The target is an N-acetyltransferase from Bacteroidota: MIRSFQKEDTGQLLEIYNHYVKTSISTLDIDEVNLETFSKEMERIASRYPFIVYTKGKQVLAYAYVNLWKAKQGYDKTVESTVYIHESLVGQGIGTLMYRHLNKILKTKGYQCVIACLSLPNAISVALHEKIGFNKVAHFPGIAVKFDKKIDVGYWQLDIV

The starting design is a 63-residue minibinder: VDVELSPSQLLMIRLNDELADAKESGASGARIRRLRALIKLLNDFGDAADRDPEAFRRRAAEI

Predicted starting complex, target first:
């Protein structure tokens, strides 16, 4: 089932997120995030922007939202997207499902542009975003550090027509 | 905002639920492989599965 985020979901979202914090470059957080800090941020985003979850029964297995790109008024129709999938479901079309639903909501709300920020390499995430219709628009070599390695960051852009 | 899921989106949810249930119940390897192949086919079709559902069904029947 796909539904709107509820604050009771935050514990399960955090389990998904902190797994990627510990094991990947998909997030550039180094240390695991505590529930209080994570809950405040998730609730703040949900109060202002579309925020959806994928569920099976009581299990939350994926989430997606958008957030402010930049505060200046010229950016009001542009958002930055975030999608996380529980590791057990990666490669099962859930990312595509979430993005197609999220982008339909964004179009209905009058958004025109979506930016995704990807740590590189990440072939699965790049393939997902390009399948949805994002195009790469920027690349910053070695701008971050995780696991004692320099990490490249790229930006992908989708125009919602 | 109330945004409806399309038929292909609902089918993707159902197929993923069926796959999870099949794994939990110890279903045959053949059933699991078929469910995975259907999920991949539907993902590759995307919105085209809604625009031409017969084309999707024809390809699905080969699985």
């Amino acid at each position: 089932m796909i539904r709107s985020f509820q604050k009771e979901d935050t514990g399960q979202l955090l389990e998904i997120y902190n797994h990627y914090v510990k094991t990947s470059i998909s997030t550039l957080d180094i240390d695991e995030v505590n529930l209080e800090t994570f809950s405040k941020e998730m609730e703040r985003i949900a109060s202002r922007y579309p925020f959806i979850v994928y569920t099976k029964g009581k299990q939350v297995l994926a989430y997606a939202y958008v957030n402010l790109w930049k505060a200046k008024q010229g950016y009001d129709k542009t958002v930055e997207s975030t999608v996380y999938i529980h590791e057990s479901l990666v490669g099962q079309g859930i990312g595509t499902l979430m993005y197609r639903h999220l982008n339909k909501i964004l179009k209905t709300k009058g958004y025109q542009c979506v930016i995704a920020c990807l740590s590189l390499p990440n072939a699965i995430s790049v393939a997902l975003h390009e399948k949805i219709g994002f195009n790469k628009v920027a690349h910053f070599p070695g701008i971050a550090v995780k696991f004692d390695k320099k990490i490249d960051v790229g930006y992908w852009q989708l125009d919602i027509v | 905002v109330d945004v409806e899921l399309s038929p292909s989106q609902l089918l993707m949810i159902r197929l993923n639920d069926e796959l999870a249930d099949a794994k939990e119940s110890g279903a045959s390897g053949a059933r699991i492989r078929r469910l995975r192949a259907l999920i991949k086919l539907l993902n590759d079709f995307g919105d085209a599965a809604d625009r031409d559902p017969e084309a999707f069904r024809r390809r699905a029947a080969e699985i």

The site centres on a target helix that carries Ile94, Thr96, Leu97, Arg100, His101, Lys104, Ile105 and Thr108. Gln92 and Gly93 lie in the loop leading into it, with Tyr54, Lys56 and Lys131 nearby. The binder lays its N-terminal loop along the far end of this helix, its first helix across target Leu97 and Ile94 toward Lys56, and its second helix against target Gln92 and Gly93.

All structures and binding changes here are computed predictions, not measurements. Each step modifies the baseline, the best design so far, and is compared with it.

In the first step, predicted binding for the Val1Leu variant is far weaker than for the starting design. Binder Val1, at the tip of the N-terminal loop, rests against target Thr108. With leucine there, the binder cannot be placed reliably on the target. The contacts do not explain so large an effect from one extra carbon, and valine stays.

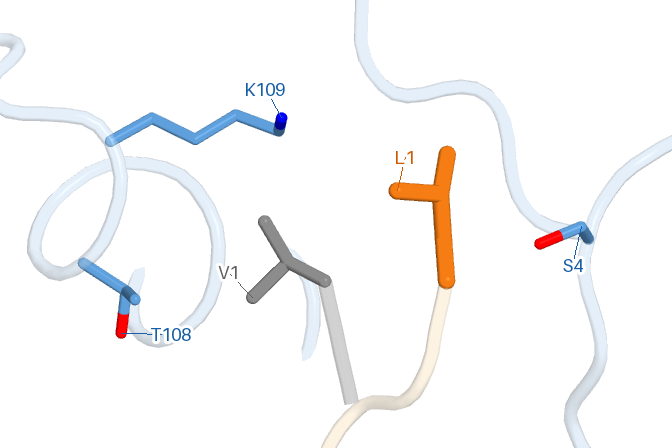
Val1Leu laid onto the earlier design's pose, with the old side chain in gray, the new one in orange, and target Ser4, Thr108 and Lys109 in blue. Dashes in these pictures mark polar contacts in a single prediction; some don't hold up in repeat predictions, and the text doesn't count them.

With Gln9Tyr and Asn43Asp in place, modelled binding is weaker than the baseline's. Gln9, in the binder's first helix, lies against target Leu97. Asn43, in the second, touches target Gly93 and hydrogen-bonds to Thr96, with a backbone hydrogen bond to Lys131. The variant has no dependable pose, so this step cannot separate the two replacements. The pair is dropped.

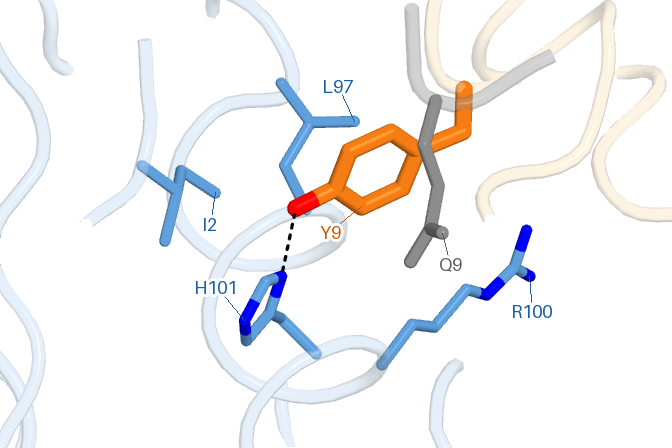
Gln9Tyr beside target Ile2, Leu97, Arg100 and His101.

The variant with Leu19Phe and Asn43Asp, set against the baseline, is a stronger predicted binder. In the first helix, Leu19 only grazes target Gln92, whereas phenylalanine packs against it. Binder Asp43 keeps the asparagine's contacts and adds a salt bridge to target Lys131, offering a negative charge in nearly the same shape. Binder Met12 loses touch with target Leu97. Either replacement could supply the gain, and both are carried forward. In hindsight, tyrosine is the likelier culprit in the preceding step.

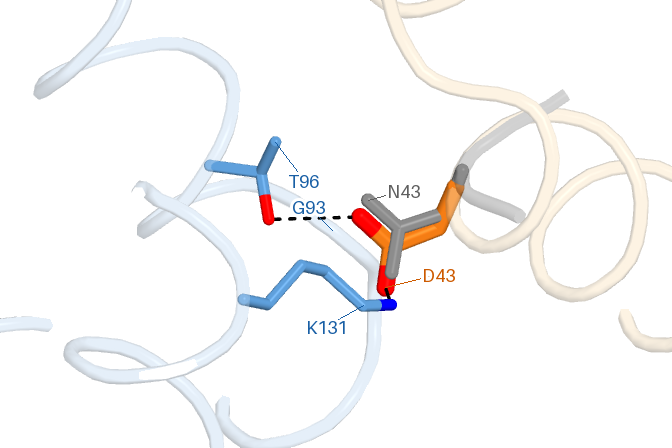
Asn43Asp with target Gly93, Thr96 and Lys131.

Computed binding by the Asn16Trp variant trails the baseline's by a wide margin. Asn16, in the first helix, hydrogen-bonds to both the backbone and side chain of target Gln92 while resting on Ile94. Tryptophan is probably too bulky for this spot and cannot reproduce the amide's bonding. No reliable complex emerges, and asparagine stays.

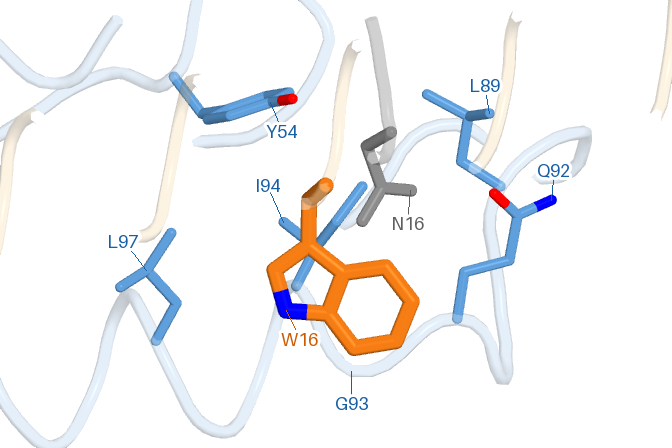
Asn16Trp among target Tyr54, Leu89, Gln92, Ile94 and Leu97.

Swap in Gly46Val and the design is expected to bind more weakly. Gly46, in the loop after the binder's second helix, hardly reaches target Arg100. Valine does pack against it, and binder Met12 regains target Leu97, so the contacts do not account for the loss. The turn may need the backbone freedom of glycine, which is retained.

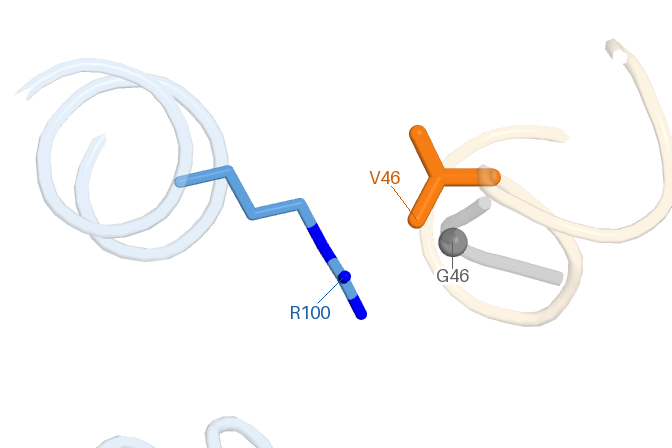
Gly46Val next to target Arg100.

Making Leu5Met and Asp43Ala together greatly weakens predicted binding. Leu5, in the N-terminal loop, sits against target His101, while Asp43 bonds to target Thr96 and Lys131. The variant's placement is uncertain. Alanine can form neither a side-chain hydrogen bond nor a salt bridge, which is a plausible cause, but methionine may contribute too. Neither is kept.

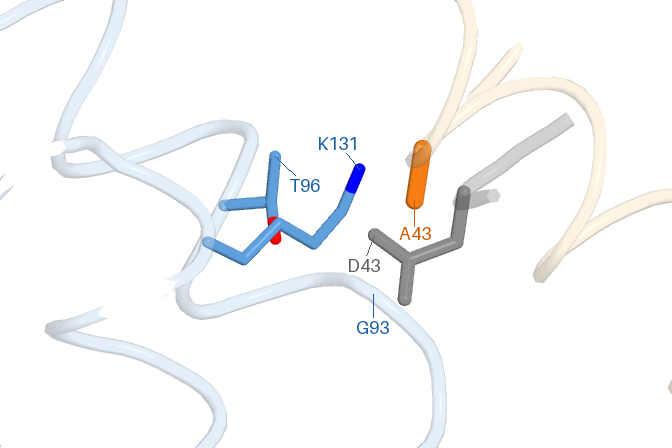
Asp43Ala facing target Gly93, Thr96 and Lys131.

For Ser8Pro with Asp43Glu, modelled binding strength is far below the baseline's. Ser8, near the start of the first helix, hydrogen-bonds to target Arg100, and proline removes its hydroxyl while constraining the backbone. Glutamate keeps the charge at binder position 43 but holds it one carbon farther out, perhaps too far for target Thr96 and Lys131. Without a trustworthy pose, either could be responsible, and both are discarded.

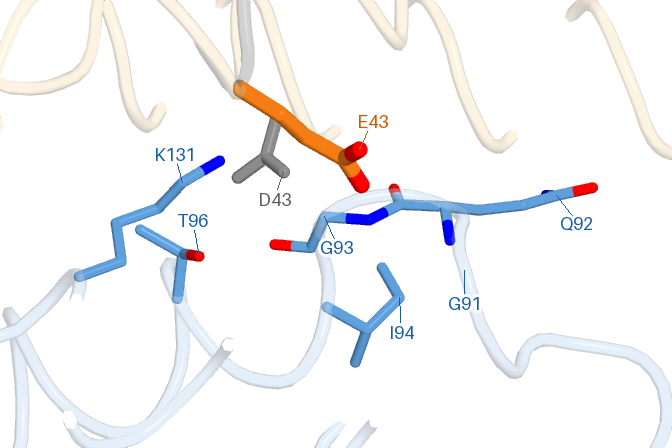
Asp43Glu laid onto the earlier design's pose, near target Gln92, Gly93, Thr96 and Lys131.

With Ile13Leu and Ile39Tyr in place, computed binding is much weaker than the baseline's. Ile13 in the first helix contacts target Leu97, and Ile39 in the second contacts target Gln92. One replacement shifts a branch point and the other adds a large ring, so either might disturb close packing. The binder finds no convincing position, and both isoleucines remain.

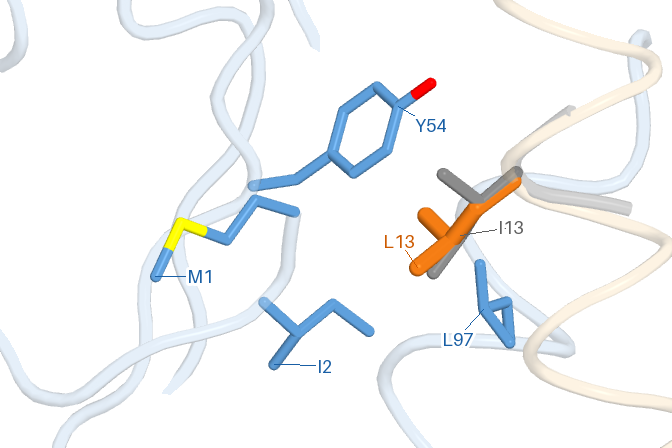
Ile13Leu with target Met1, Ile2, Tyr54 and Leu97.

Compared with the baseline, the Gln9Met variant is predicted to be a stronger binder. Glutamine at this first-helix position touches target Leu97 and Arg100, and methionine extends that contact to His101. A flexible, nonpolar chain plausibly fits along this helix face better than a polar amide, or the rigid tyrosine tried earlier in a pair. Elsewhere, binder Val3 gains target His101, Met12 regains target Leu97, and Ile13 trades target Leu97 for Ile2, while binder Asn16 loses its bond to the side chain of target Gln92. Met9 joins the baseline.

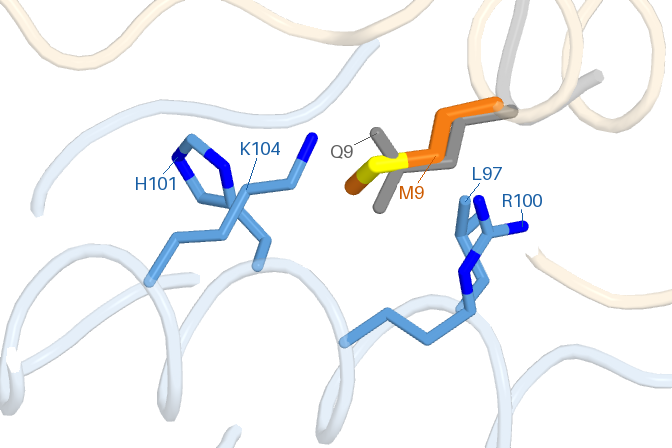
Gln9Met alongside target Leu97, Arg100, His101 and Lys104.

Modelled binding by the Asn16Phe variant falls far short of the baseline's. Binder Asn16 still hydrogen-bonds to the backbone of target Gln92 and touches Ile94. A phenyl ring offers nonpolar surface but cannot make that bond, which may be why no credible pose results. The replacement is rejected.

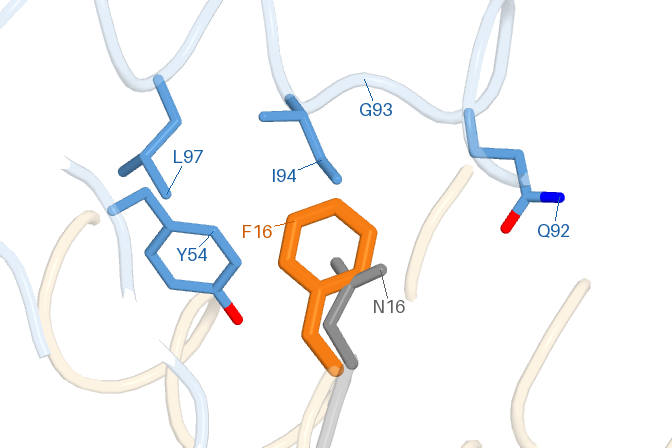
Asn16Phe among target Tyr54, Gln92, Gly93, Ile94 and Leu97.

Swap in Asn16Lys and the design ends up a far weaker predicted binder, with no settled placement. Lysine can donate hydrogen bonds, but it is long and charged, and probably cannot meet the backbone of target Gln92 as asparagine does. Taken with the two aromatic replacements, this suggests that length and bonding geometry both matter here. Asn16 is retained.

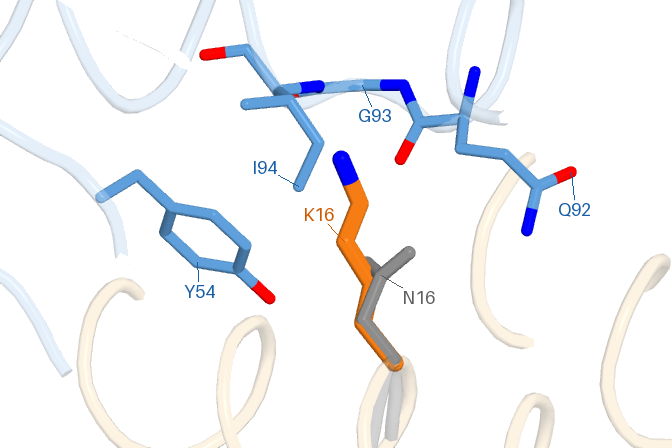
Asn16Lys laid onto the earlier design's pose, with target Tyr54, Gln92, Gly93 and Ile94.

Met12Lys in the binder's first helix sharply weakens computed binding. Methionine lies against target Leu97, whereas the lysine variant cannot be positioned with confidence. The side chains have similar reach, so the likely cost is placing a positive charge beside a nonpolar patch and near target Arg100. Methionine stays.

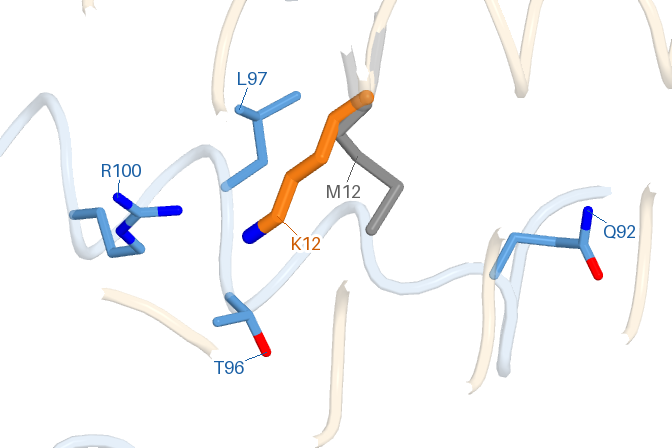
Met12Lys laid onto the earlier design's pose, near target Gln92, Thr96, Leu97 and Arg100.

Predicted binding strength for the Asp47Trp variant is much lower than the baseline's. Asp47, in the third helix, only brushes target Arg100. Tryptophan packs against both Arg100 and Lys104, and binder Ile13 recovers target Leu97, so lost packing is not the explanation. Removing a negative charge near two basic target residues may cost more than the ring contributes. Aspartate is kept.

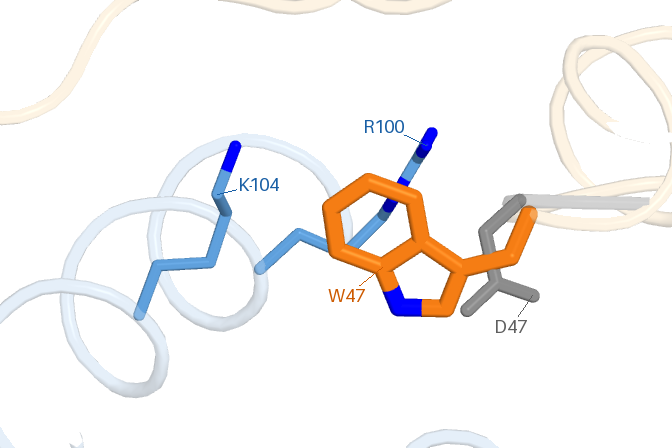
Asp47Trp beside target Arg100 and Lys104.

With Ala20Leu in place, modelled binding is stronger than the baseline's. Alanine, in the first helix, touches target Lys56. Leucine keeps that contact and also reaches target Leu89, probably covering nonpolar surface that a methyl group leaves open. Binder Asp17 also comes against target Lys56, although Met12 loses target Leu97 and binder Asp44 loses a salt bridge to target Lys131. Leu20 is carried forward.

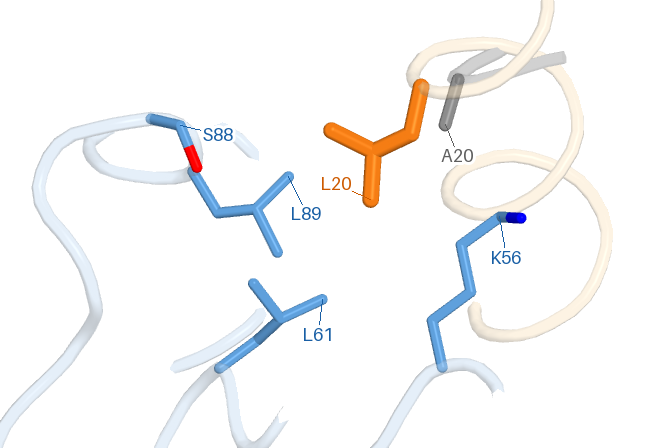
Ala20Leu with target Lys56, Leu61, Ser88 and Leu89.

The Gly46Tyr variant, set against this baseline, is expected to be a weaker binder. Where the loop glycine scarcely meets target Arg100, tyrosine lies against both Arg100 and Thr96, and binder Asp44 recovers its salt bridge to target Lys131. As with valine, added contact brings no benefit, which again suggests a turn that prefers glycine. The baseline is unchanged.

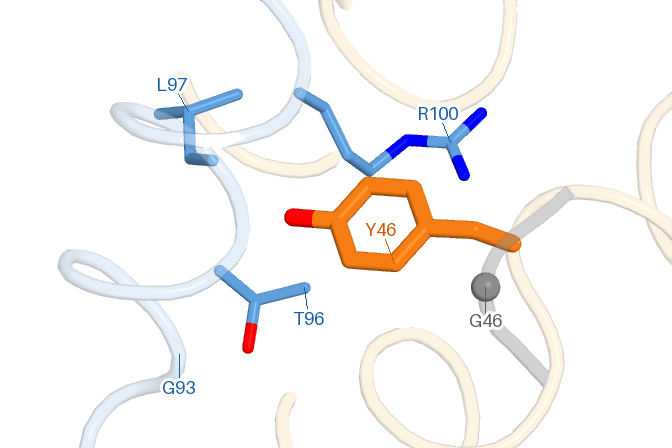
Gly46Tyr near target Gly93, Thr96, Leu97 and Arg100.

Computed binding with Ile13Leu alone trails that of the baseline. Both side chains contact target Ile2, Tyr54 and Leu97 from the first helix, though binder Asp17 loses its contact with target Lys56. The local contacts do not explain the decline, but isoleucine's branching may fit the patch more closely. Isoleucine stays.

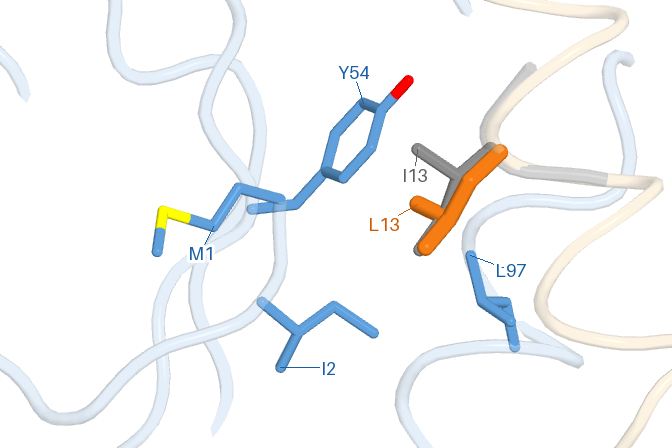
Ile13Leu amid target Met1, Ile2, Tyr54 and Leu97.

The best design combines Gln9Met, Leu19Phe, Ala20Leu and Asn43Asp. It has a confidently modelled interface and is predicted to bind far more strongly than the starting design.

Its sequence is: VDVELSPSMLLMIRLNDEFLDAKESGASGARIRRLRALIKLLDDFGDAADRDPEAFRRRAAEI

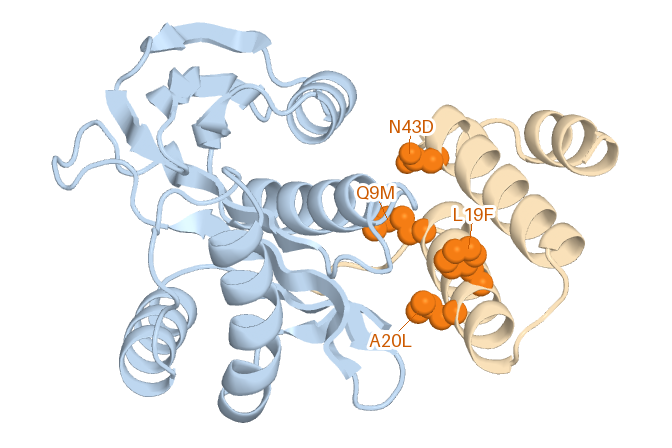
The whole final complex, with the target in pale blue, the binder in pale orange, and the side chains that differ from the start as orange spheres.

The predictions favor a binder that lays nonpolar side chains along the target helix and its neighboring strands. Binder Val3 and Leu5 cover the region from target His101 to Ile105, a flexible Met9 spans target Leu97, Arg100 and His101, and Ile13 meets target Ile2, Tyr54 and Leu97. Farther along, binder Leu20 reaches target Lys56 and Leu89, while Phe19 and Ile39 rest on target Gln92.

Short polar side chains appear to anchor this packing: binder Asn16 at target Gln92, and binder Asp43 at target Thr96 and Lys131, although the benefit of Asp43 is never separated from that of Phe19. The target's other basic residues also find polar partners. In the final model, binder Asp21 pairs with target Lys56, the backbone of Glu4 bonds to target Lys104, and target Arg100 takes salt bridges from binder Asp47 and Asp50 and hydrogen bonds from Ser6 and Ser8.

The predictions disfavor long or aromatic side chains at binder position 16, lysine at 12, tryptophan in place of the acid at 47, and valine or tyrosine at the loop glycine, 46. Alanine and glutamate at 43 also fare poorly, though each is tried only in a pair. Even conservative changes to leucine at 1 and 13 are costly. Extra contact alone is a poor guide: the favored designs extend packing from the first helix while preserving the short polar anchors, the acids near the target's basic residues, and the glycine in the turn.